Designing a minibinder against a RICIN domain-containing protein

A binder at this site had to satisfy several kinds of chemistry at once. The target, a RICIN domain-containing protein from the Terrabacteria group, presented strand backbone available for hydrogen bonding, hydrophobic side chains, and loops mixing glycines with polar and charged residues. Covering such a surface displaces water, so the polar groups that become buried generally need new partners.

Target sequence: MSSISLTLAVPSLSTTAIILTKSTATPPQTTYVTISNRATGLLIDGMYRTNNGENCGQWSNSGSTAQQWVIETVGSYVKIKNRQTGLYIDGMGRTANNSIAGQYSSSSSYNQQWQQVPSGSYIKFKNRSTGLYLDGLGKTTDGADLGQWKKVTATISNGW

Starting binder, 63 residues: MSKELREYQNKLFDENLTEEDKKLRKKFLKAIKENGVEPSDELREFMQDFIIIPYRDPKDLKR

This is the structural model for those sequences.
Amino acid sequence: MSSISLTLAVPSLSTTAIILTKSTATPPQTTYVTISNRATGLLIDGMYRTNNGENCGQWSNSGSTAQQWVIETVGSYVKIKNRQTGLYIDGMGRTANNSIAGQYSSSSSYNQQWQQVPSGSYIKFKNRSTGLYLDGLGKTTDGADLGQWKKVTATISNGW
Amino acid sequence: MSKELREYQNKLFDENLTEEDKKLRKKFLKAIKENGVEPSDELREFMQDFIIIPYRDPKDLKR
Repeated sequence: MSSISLTLAVPSLSTTAIILTKSTATPPQTTYVTISNRATGLLIDGMYRTNNGENCGQWSNSGSTAQQWVIETVGSYVKIKNRQTGLYIDGMGRTANNSIAGQYSSSSSYNQQWQQVPSGSYIKFKNRSTGLYLDGLGKTTDGADLGQWKKVTATISNGW
Repeated sequence: MSKELREYQNKLFDENLTEEDKKLRKKFLKAIKENGVEPSDELREFMQDFIIIPYRDPKDLKR
């Protein structure tokens, strides 16, 4: 119980507020996270890209601030801000499977807002505007684009 | 960033994987290596699941 940090809404942890029991009266602390794909272990990565509309990528853990994000709550949704650049993960209004997730400066667009959908001990990110989910697209190499795809509902095995 | 922090982050990722996950990841990576990406719906679901890991100095987490 001692030094468990405040963790964003990670479903299977006691994440509502692990506040340091003995903290100085310091200003609010920014919590950074990495966001790893369950299938590949690649991290969501801003790729040092600074222009609106550029692609988000995926990269093996390098320790870079481009791979660190701030989760900001907006009602029941979150915005996901890159530590290095301040850009937000943005669905870009794209509705087709295999679409690439972009990044964009802060706005009120629902394209920058994501629902954290529990999936066992994991989380899916559903775009508020389009309903697409962040998706690794089967990419396994550093520098691959981060994608979006419709919800994939597991059919009971054998579906028969 | 420091090697120690990166290794800690990788360790936390591994600790969040179940034995079933490890088996499925092996199947997934093998399929990509042999045939490119043609994931079944089951493998597609894995590509939509993420693990959020707080960034912390490993020295601060060993309490």

The binder began with three helices and a strand. Helix 1 lay near the target's N61 and S62, helix 2 crossed its A39 and T40, and helix 3 reached its D135 and W149. The binder's strand paired with the target's backbone around T34 and S36.

All structures were models, and every gain, loss or tie in binding was computed rather than measured. Each mutant was compared with the parent sequence, meaning the best design up to that point. Mutations always refer to the binder.

Mutant 1. I51V was predicted to leave binding about the same. In the binder's strand, both isoleucine and valine made a backbone hydrogen bond with the target's S36 and rested against its Y122. Both are branched at the beta carbon and suit a strand, and valine is only one carbon smaller. The parent sequence was kept.

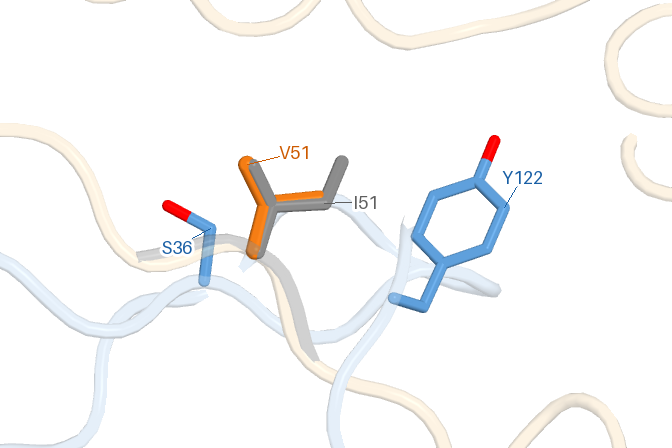
I51V beside the target's S36 and Y122, with the old side chain gray, the new one orange and target residues blue. In every panel, a dashed line is a polar contact in that particular model; the text goes by what most predictions agree on, which may be fewer bonds.

Mutant 2. N16S with D49S was predicted to bind better. Position 16, in helix 1, only grazed the target's Y122 either way. In the loop before the strand, D49 had formed salt bridges with the target's R38 and K124 and a hydrogen bond to its S119. Serine gave these up but kept the backbone bond to R38 and the contacts with R38 and Y122, while the binder's E45 took over bonding to S119. The salt bridges were apparently dispensable, though neither mutation could be credited alone. Both entered the parent sequence.

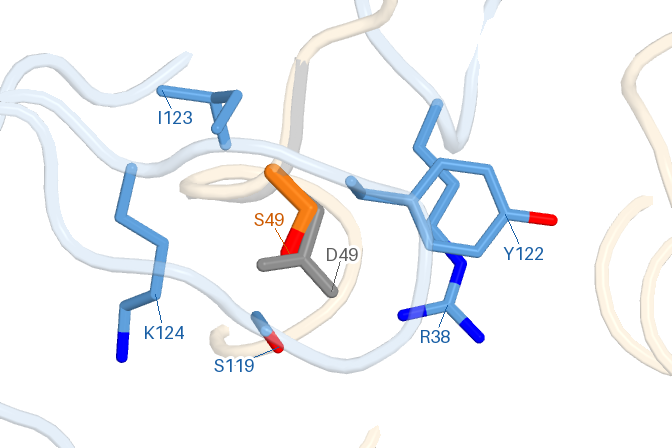
D49S among the target's R38, S119, Y122 and K124.

Mutant 3. I51V, made on the new parent sequence, was predicted to boost binding. Valine again preserved the backbone bond to the target's S36 and the contact with its Y122, while the binder's R25 lost a bond to the backbone of the target's T40. These contacts did not explain the gain, although the effect may have depended on the nearby serine at 49. V51 was carried forward.

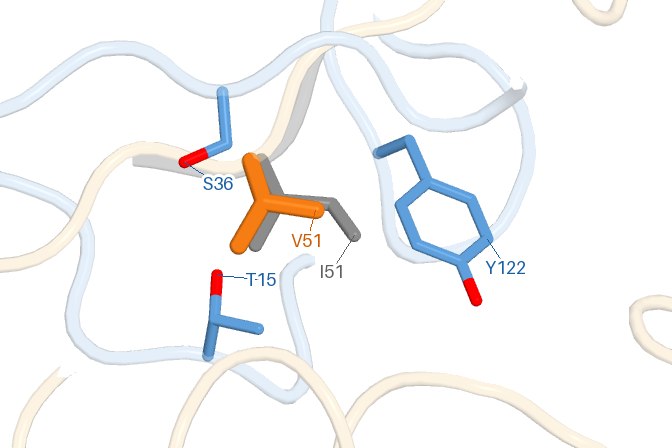
I51V near the target's T15, S36 and Y122.

Mutant 4. With R25Q and Y55T, the modelled interaction got weaker. In helix 2, glutamine hydrogen bonded to the backbone of the target's R38 and A39, where arginine had made only glancing contact with A39 and T40. Just past the strand, threonine kept the backbone bond and contact with the target's Y32 but lacked tyrosine's reach to Q68. Losing the ring may have outweighed the new bonds, but the effects were not separated. Neither mutation was kept.

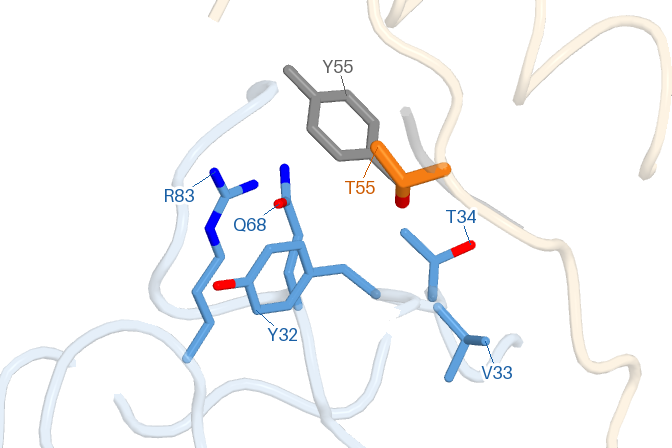
Y55T beside the target's Y32, V33, T34 and Q68.

Mutant 5. F13M was predicted to diminish binding. From helix 1, phenylalanine had covered the target's S36, N37, R38 and G41, whereas methionine touched L43 instead. A flat ring can lie closely over small residues and backbone, which a flexible chain probably did less well. F13 stayed.

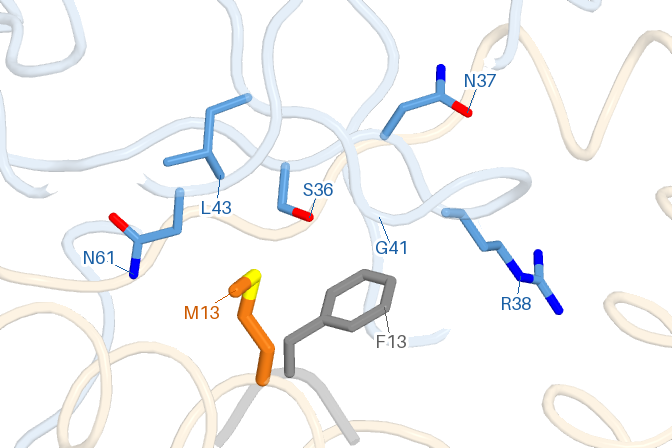
F13M near the target's S36, N37, R38, G41 and L43.

Mutant 6. S49Q with P54Q was inferior by the score. Glutamine at 49 added hydrogen bonds to the target's R38 and S119 and reached its K124. At the end of the strand, proline had brushed the target's Y32 and V33, and its replacement met T31. The added bonds may not have repaid the cost of ordering a longer side chain, or the loss of proline's rigidity may have mattered. The pair was discarded.

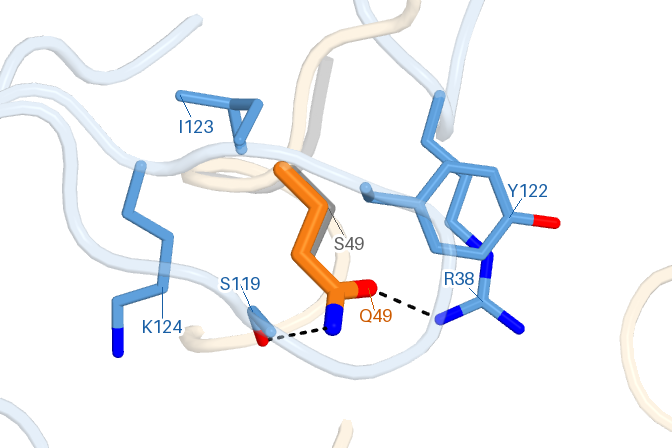
S49Q among the target's R38, S119, Y122 and K124.

Mutant 7. L12E was predicted to bind better. Neither leucine nor glutamate at this position in helix 1 had lasting contact with the target, so the interface offered no direct explanation. Glutamate is comfortable in helices and in water, and it may have suited the binder's own surface. E12 joined the parent sequence.

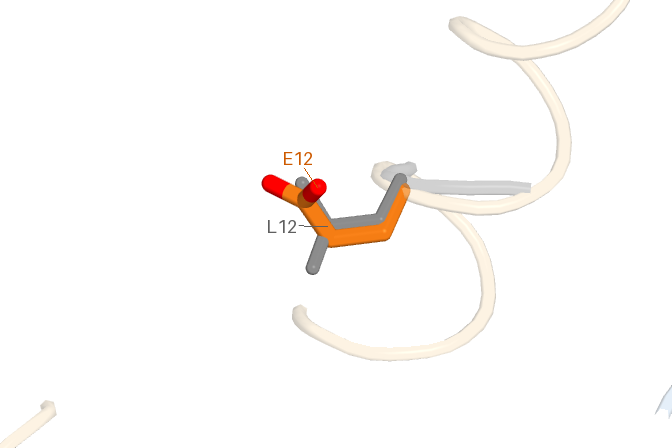
L12E, with no target residue close enough to be drawn.

Mutant 8. R6I made the modelled interaction stronger. Arginine in helix 1 had rested against the target's N61 and S62 without forming a salt bridge. Isoleucine kept those contacts and added G63. A compact nonpolar group plausibly covered this uncharged loop without the cost of pulling water away from a charge. I6 was retained.

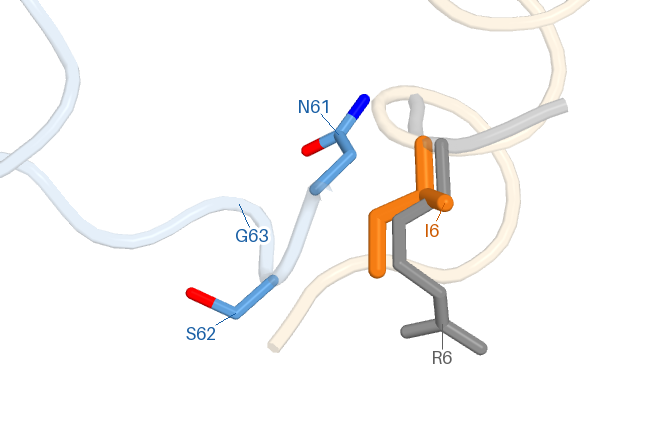
R6I against the target's N61, S62 and G63.

Mutant 9. I32V with F50G was predicted to bind worse. Position 32, in helix 2, remained at the fringe of the target's G138 and T140. In the strand, F50 had nestled among the target's I35, S36, N37, I44, F125 and L134, and glycine kept only the backbone bond with I123. Emptying this largely hydrophobic site was the likelier cause, although F50G was not tested alone. Both mutations were dropped.

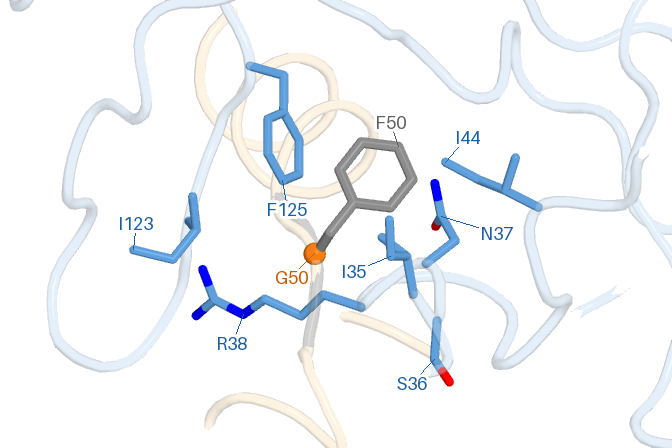
F50G among the target's I35, S36, N37, I44, I123 and F125.

Mutant 10. R56W was predicted to diminish binding sharply. Arginine, in the binder's tail, had no persistent partner on the target. Tryptophan lay against the target's Q29 and T31 and hydrogen bonded to T31, while the binder's D57 gained a salt bridge with the target's R83. The contacts did not account for the loss, which showed that a larger interface need not be favored. R56 remained.

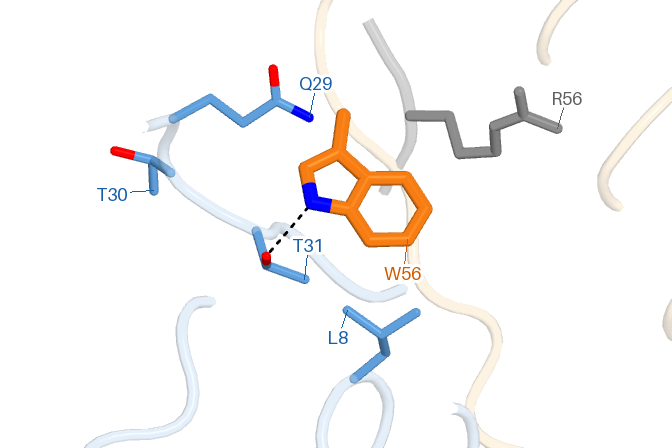
R56W near the target's Q29, T30 and T31, with the old binder laid onto the new pose.

Mutant 11. With F28W, the modelled interaction became much weaker. Phenylalanine in helix 2 had bridged two target loops, touching A39 and T40 on one and G138 and T140 on the other. Tryptophan held none of these contacts. Its larger ring system probably could not sit in the same space, so aromatic character alone was not enough. F28 was kept.

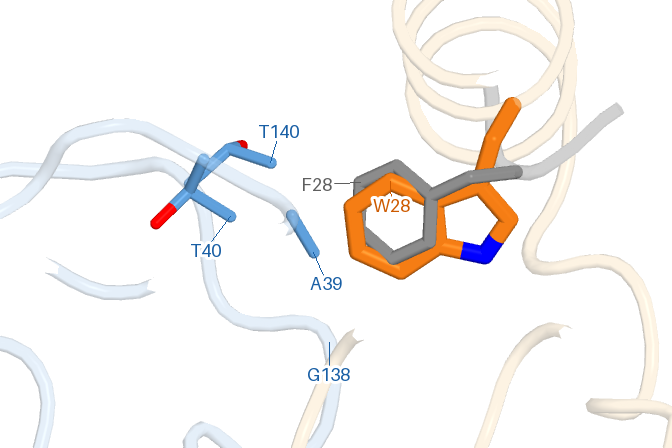
F28W near the target's A39, T40, G138 and T140.

Mutant 12. S49L was predicted to bind far worse. Leucine retained the backbone bond to the target's R38 and the contacts with R38 and Y122, and extended to K124. However, the binder's E45 lost its bond to the target's S119, and the binder's R44 lost close packing with the target's D135. A bulky nonpolar group probably crowded this polar junction, consistent with serine also being in the preferred design when compared with aspartate and glutamine. S49 stayed.

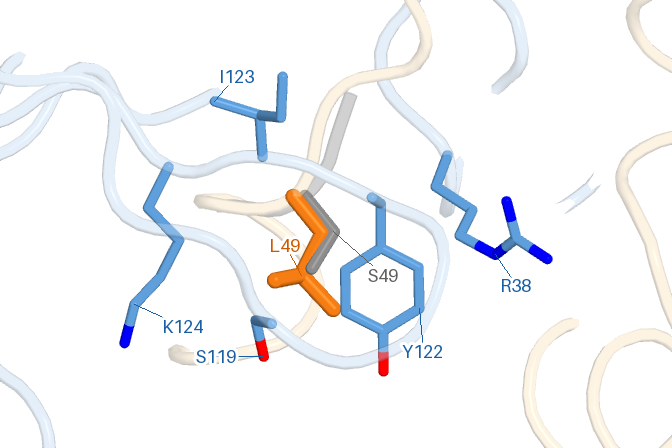
S49L among the target's R38, S119, Y122 and K124.

Mutant 13. P54K was inferior by the score. Like the earlier glutamine, lysine exchanged proline's light contact with the target's Y32 and V33 for contact with T31. Since both replacements appeared in less favored mutants, proline may have been valuable for restraining the backbone at the strand's end. The parent sequence was unchanged.

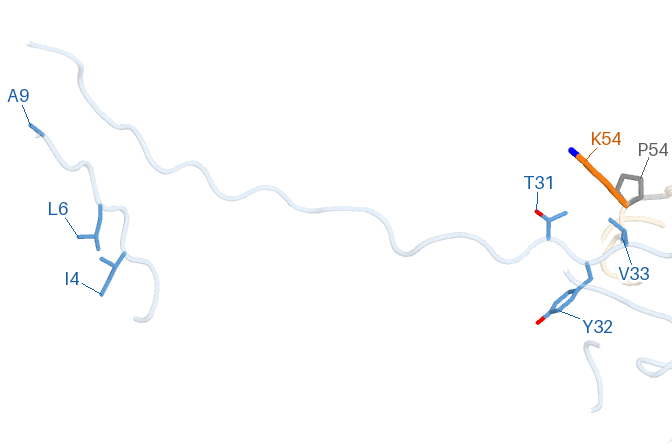
P54K near the target's T31, Y32 and V33.

Mutant 14. D21L with I52M caused a large fall in predicted binding. In helix 2, leucine still touched the target's R38 and Y122 but could not form aspartate's salt bridge to R38 or its hydrogen bond to Y122. In the strand, methionine kept the target's V33 and traded I123 for I35, I71 and F125. Stripping polar groups of their partner was a plausible cause, but methionine's different shape could also have contributed. Neither mutation was adopted.

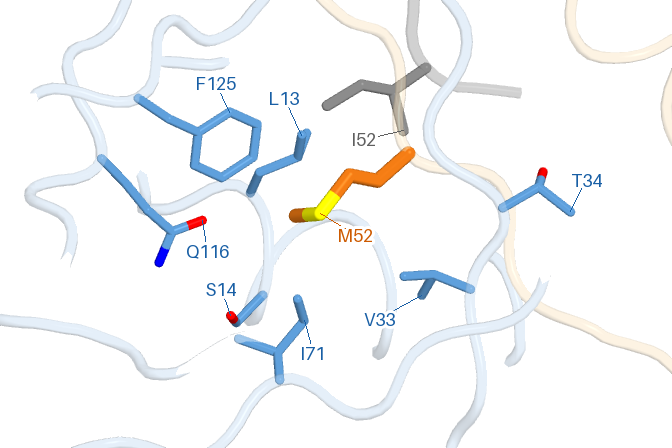
I52M near the target's V33, T34, I71 and F125.

Mutant 15. D60Y was predicted to bind worse. Neither side chain, far along the binder's tail, settled against the target, leaving the result unexplained by contacts. Replacing a well-hydrated charge with an aromatic ring that had no target partner may have been unfavorable. D60 was retained.

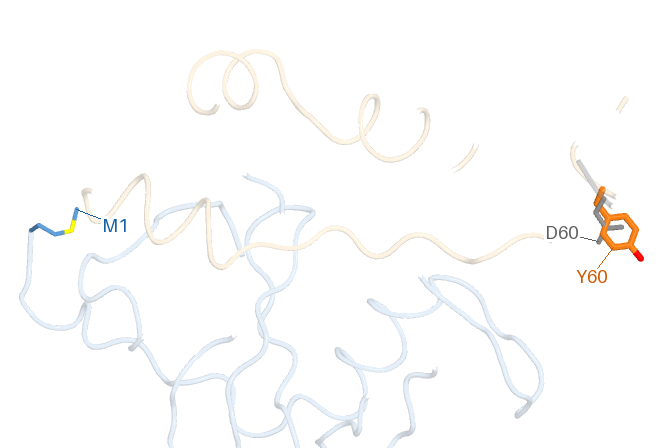
D60Y with the target's M1.

Mutant 16. S16Y weakened the modelled interaction. In the parent sequence, the backbone of S16 in helix 1 hydrogen bonded to the target's Y122, whereas tyrosine only skimmed that residue. The binder's F28 also lost the target's T40 and T140, and the binder's I52 lost the target's I123. The larger side chain may have shifted how the binder sat. S16 was kept.

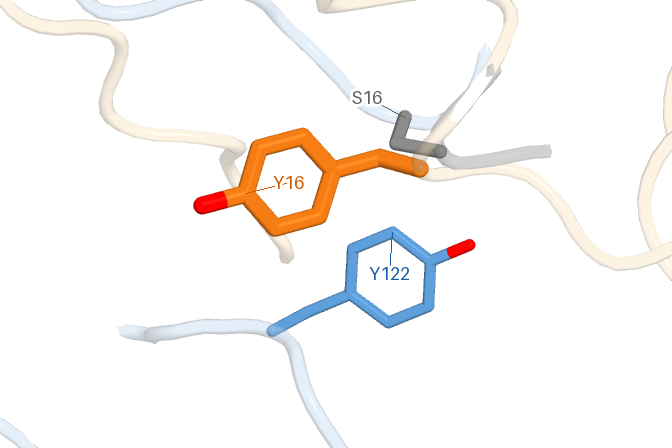
S16Y beside the target's Y122.

Mutant 17. Y55I was predicted to diminish binding. Just beyond the strand, isoleucine preserved the backbone bond with the target's Y32, still touched Y32 and Q68, and added V33. Reaching Q68 was therefore not sufficient. Together with the threonine mutant, this suggested a preference for a broad aromatic ring over a beta-branched side chain. Y55 stayed.

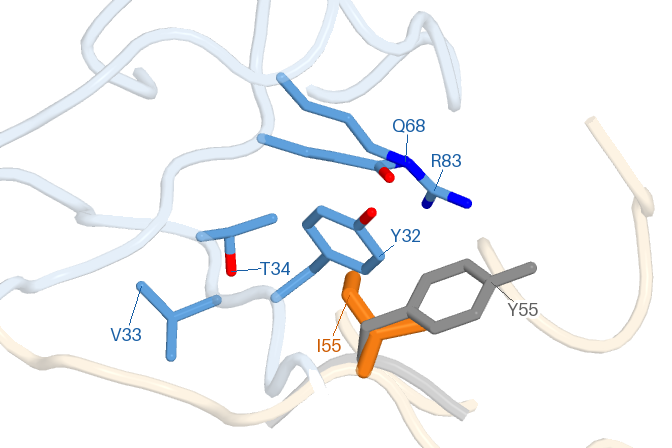
Y55I beside the target's Y32, V33, T34 and Q68.

The best design overall was mutant 8, which carried R6I, L12E, N16S, D49S and I51V. It was predicted to bind far better than the starting binder, and its interface was modelled with confidence.

Final sequence: MSKELIEYQNKEFDESLTEEDKKLRKKFLKAIKENGVEPSDELREFMQSFVIIPYRDPKDLKR

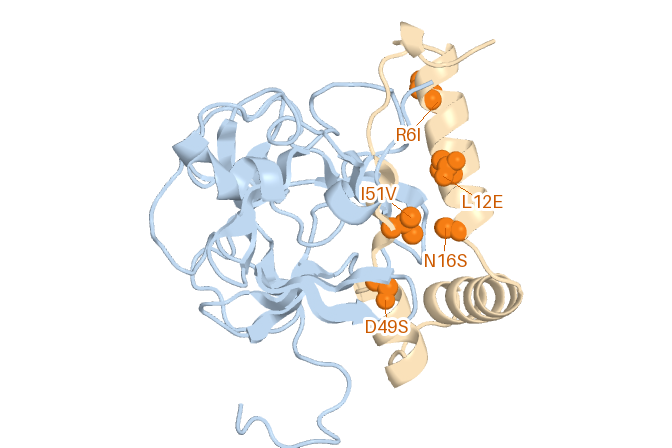
The final complex, with the target pale blue, the binder pale orange and side chains that differ from the start as orange spheres.

The predictions favored a binder whose backbone, from S49 through Y55, hydrogen bonded to the target's R38, I123, S36, T34 and Y32. Along this segment they favored small polar serine at 49, phenylalanine at 50 in the hydrophobic site, valine at 51 once the serines were in place, proline at 54 and tyrosine at 55. In the helices, they favored isoleucine at 6, phenylalanine at 13 and 28 over glycine-containing target loops, serine at 16, and glutamate at 12, away from the interface.

The binder's D21 paired with the target's R38 and Y122, and its I52 lay against the target's V33 and I123. Support for these residues, as for F50, came from double mutants. Helix 3 also carried the interface, with R44 and Q48 engaging the target's D135, E45 its K124 and S119, and M47 its N37 and G136, but these positions were never varied.

The predictions argued against bulk at binder positions 16 and 49, tryptophan at 28, methionine at 13, and new aromatic residues at 56 or 60. Side chains that fitted the local shape and polarity were favored over those that merely touched more of the target.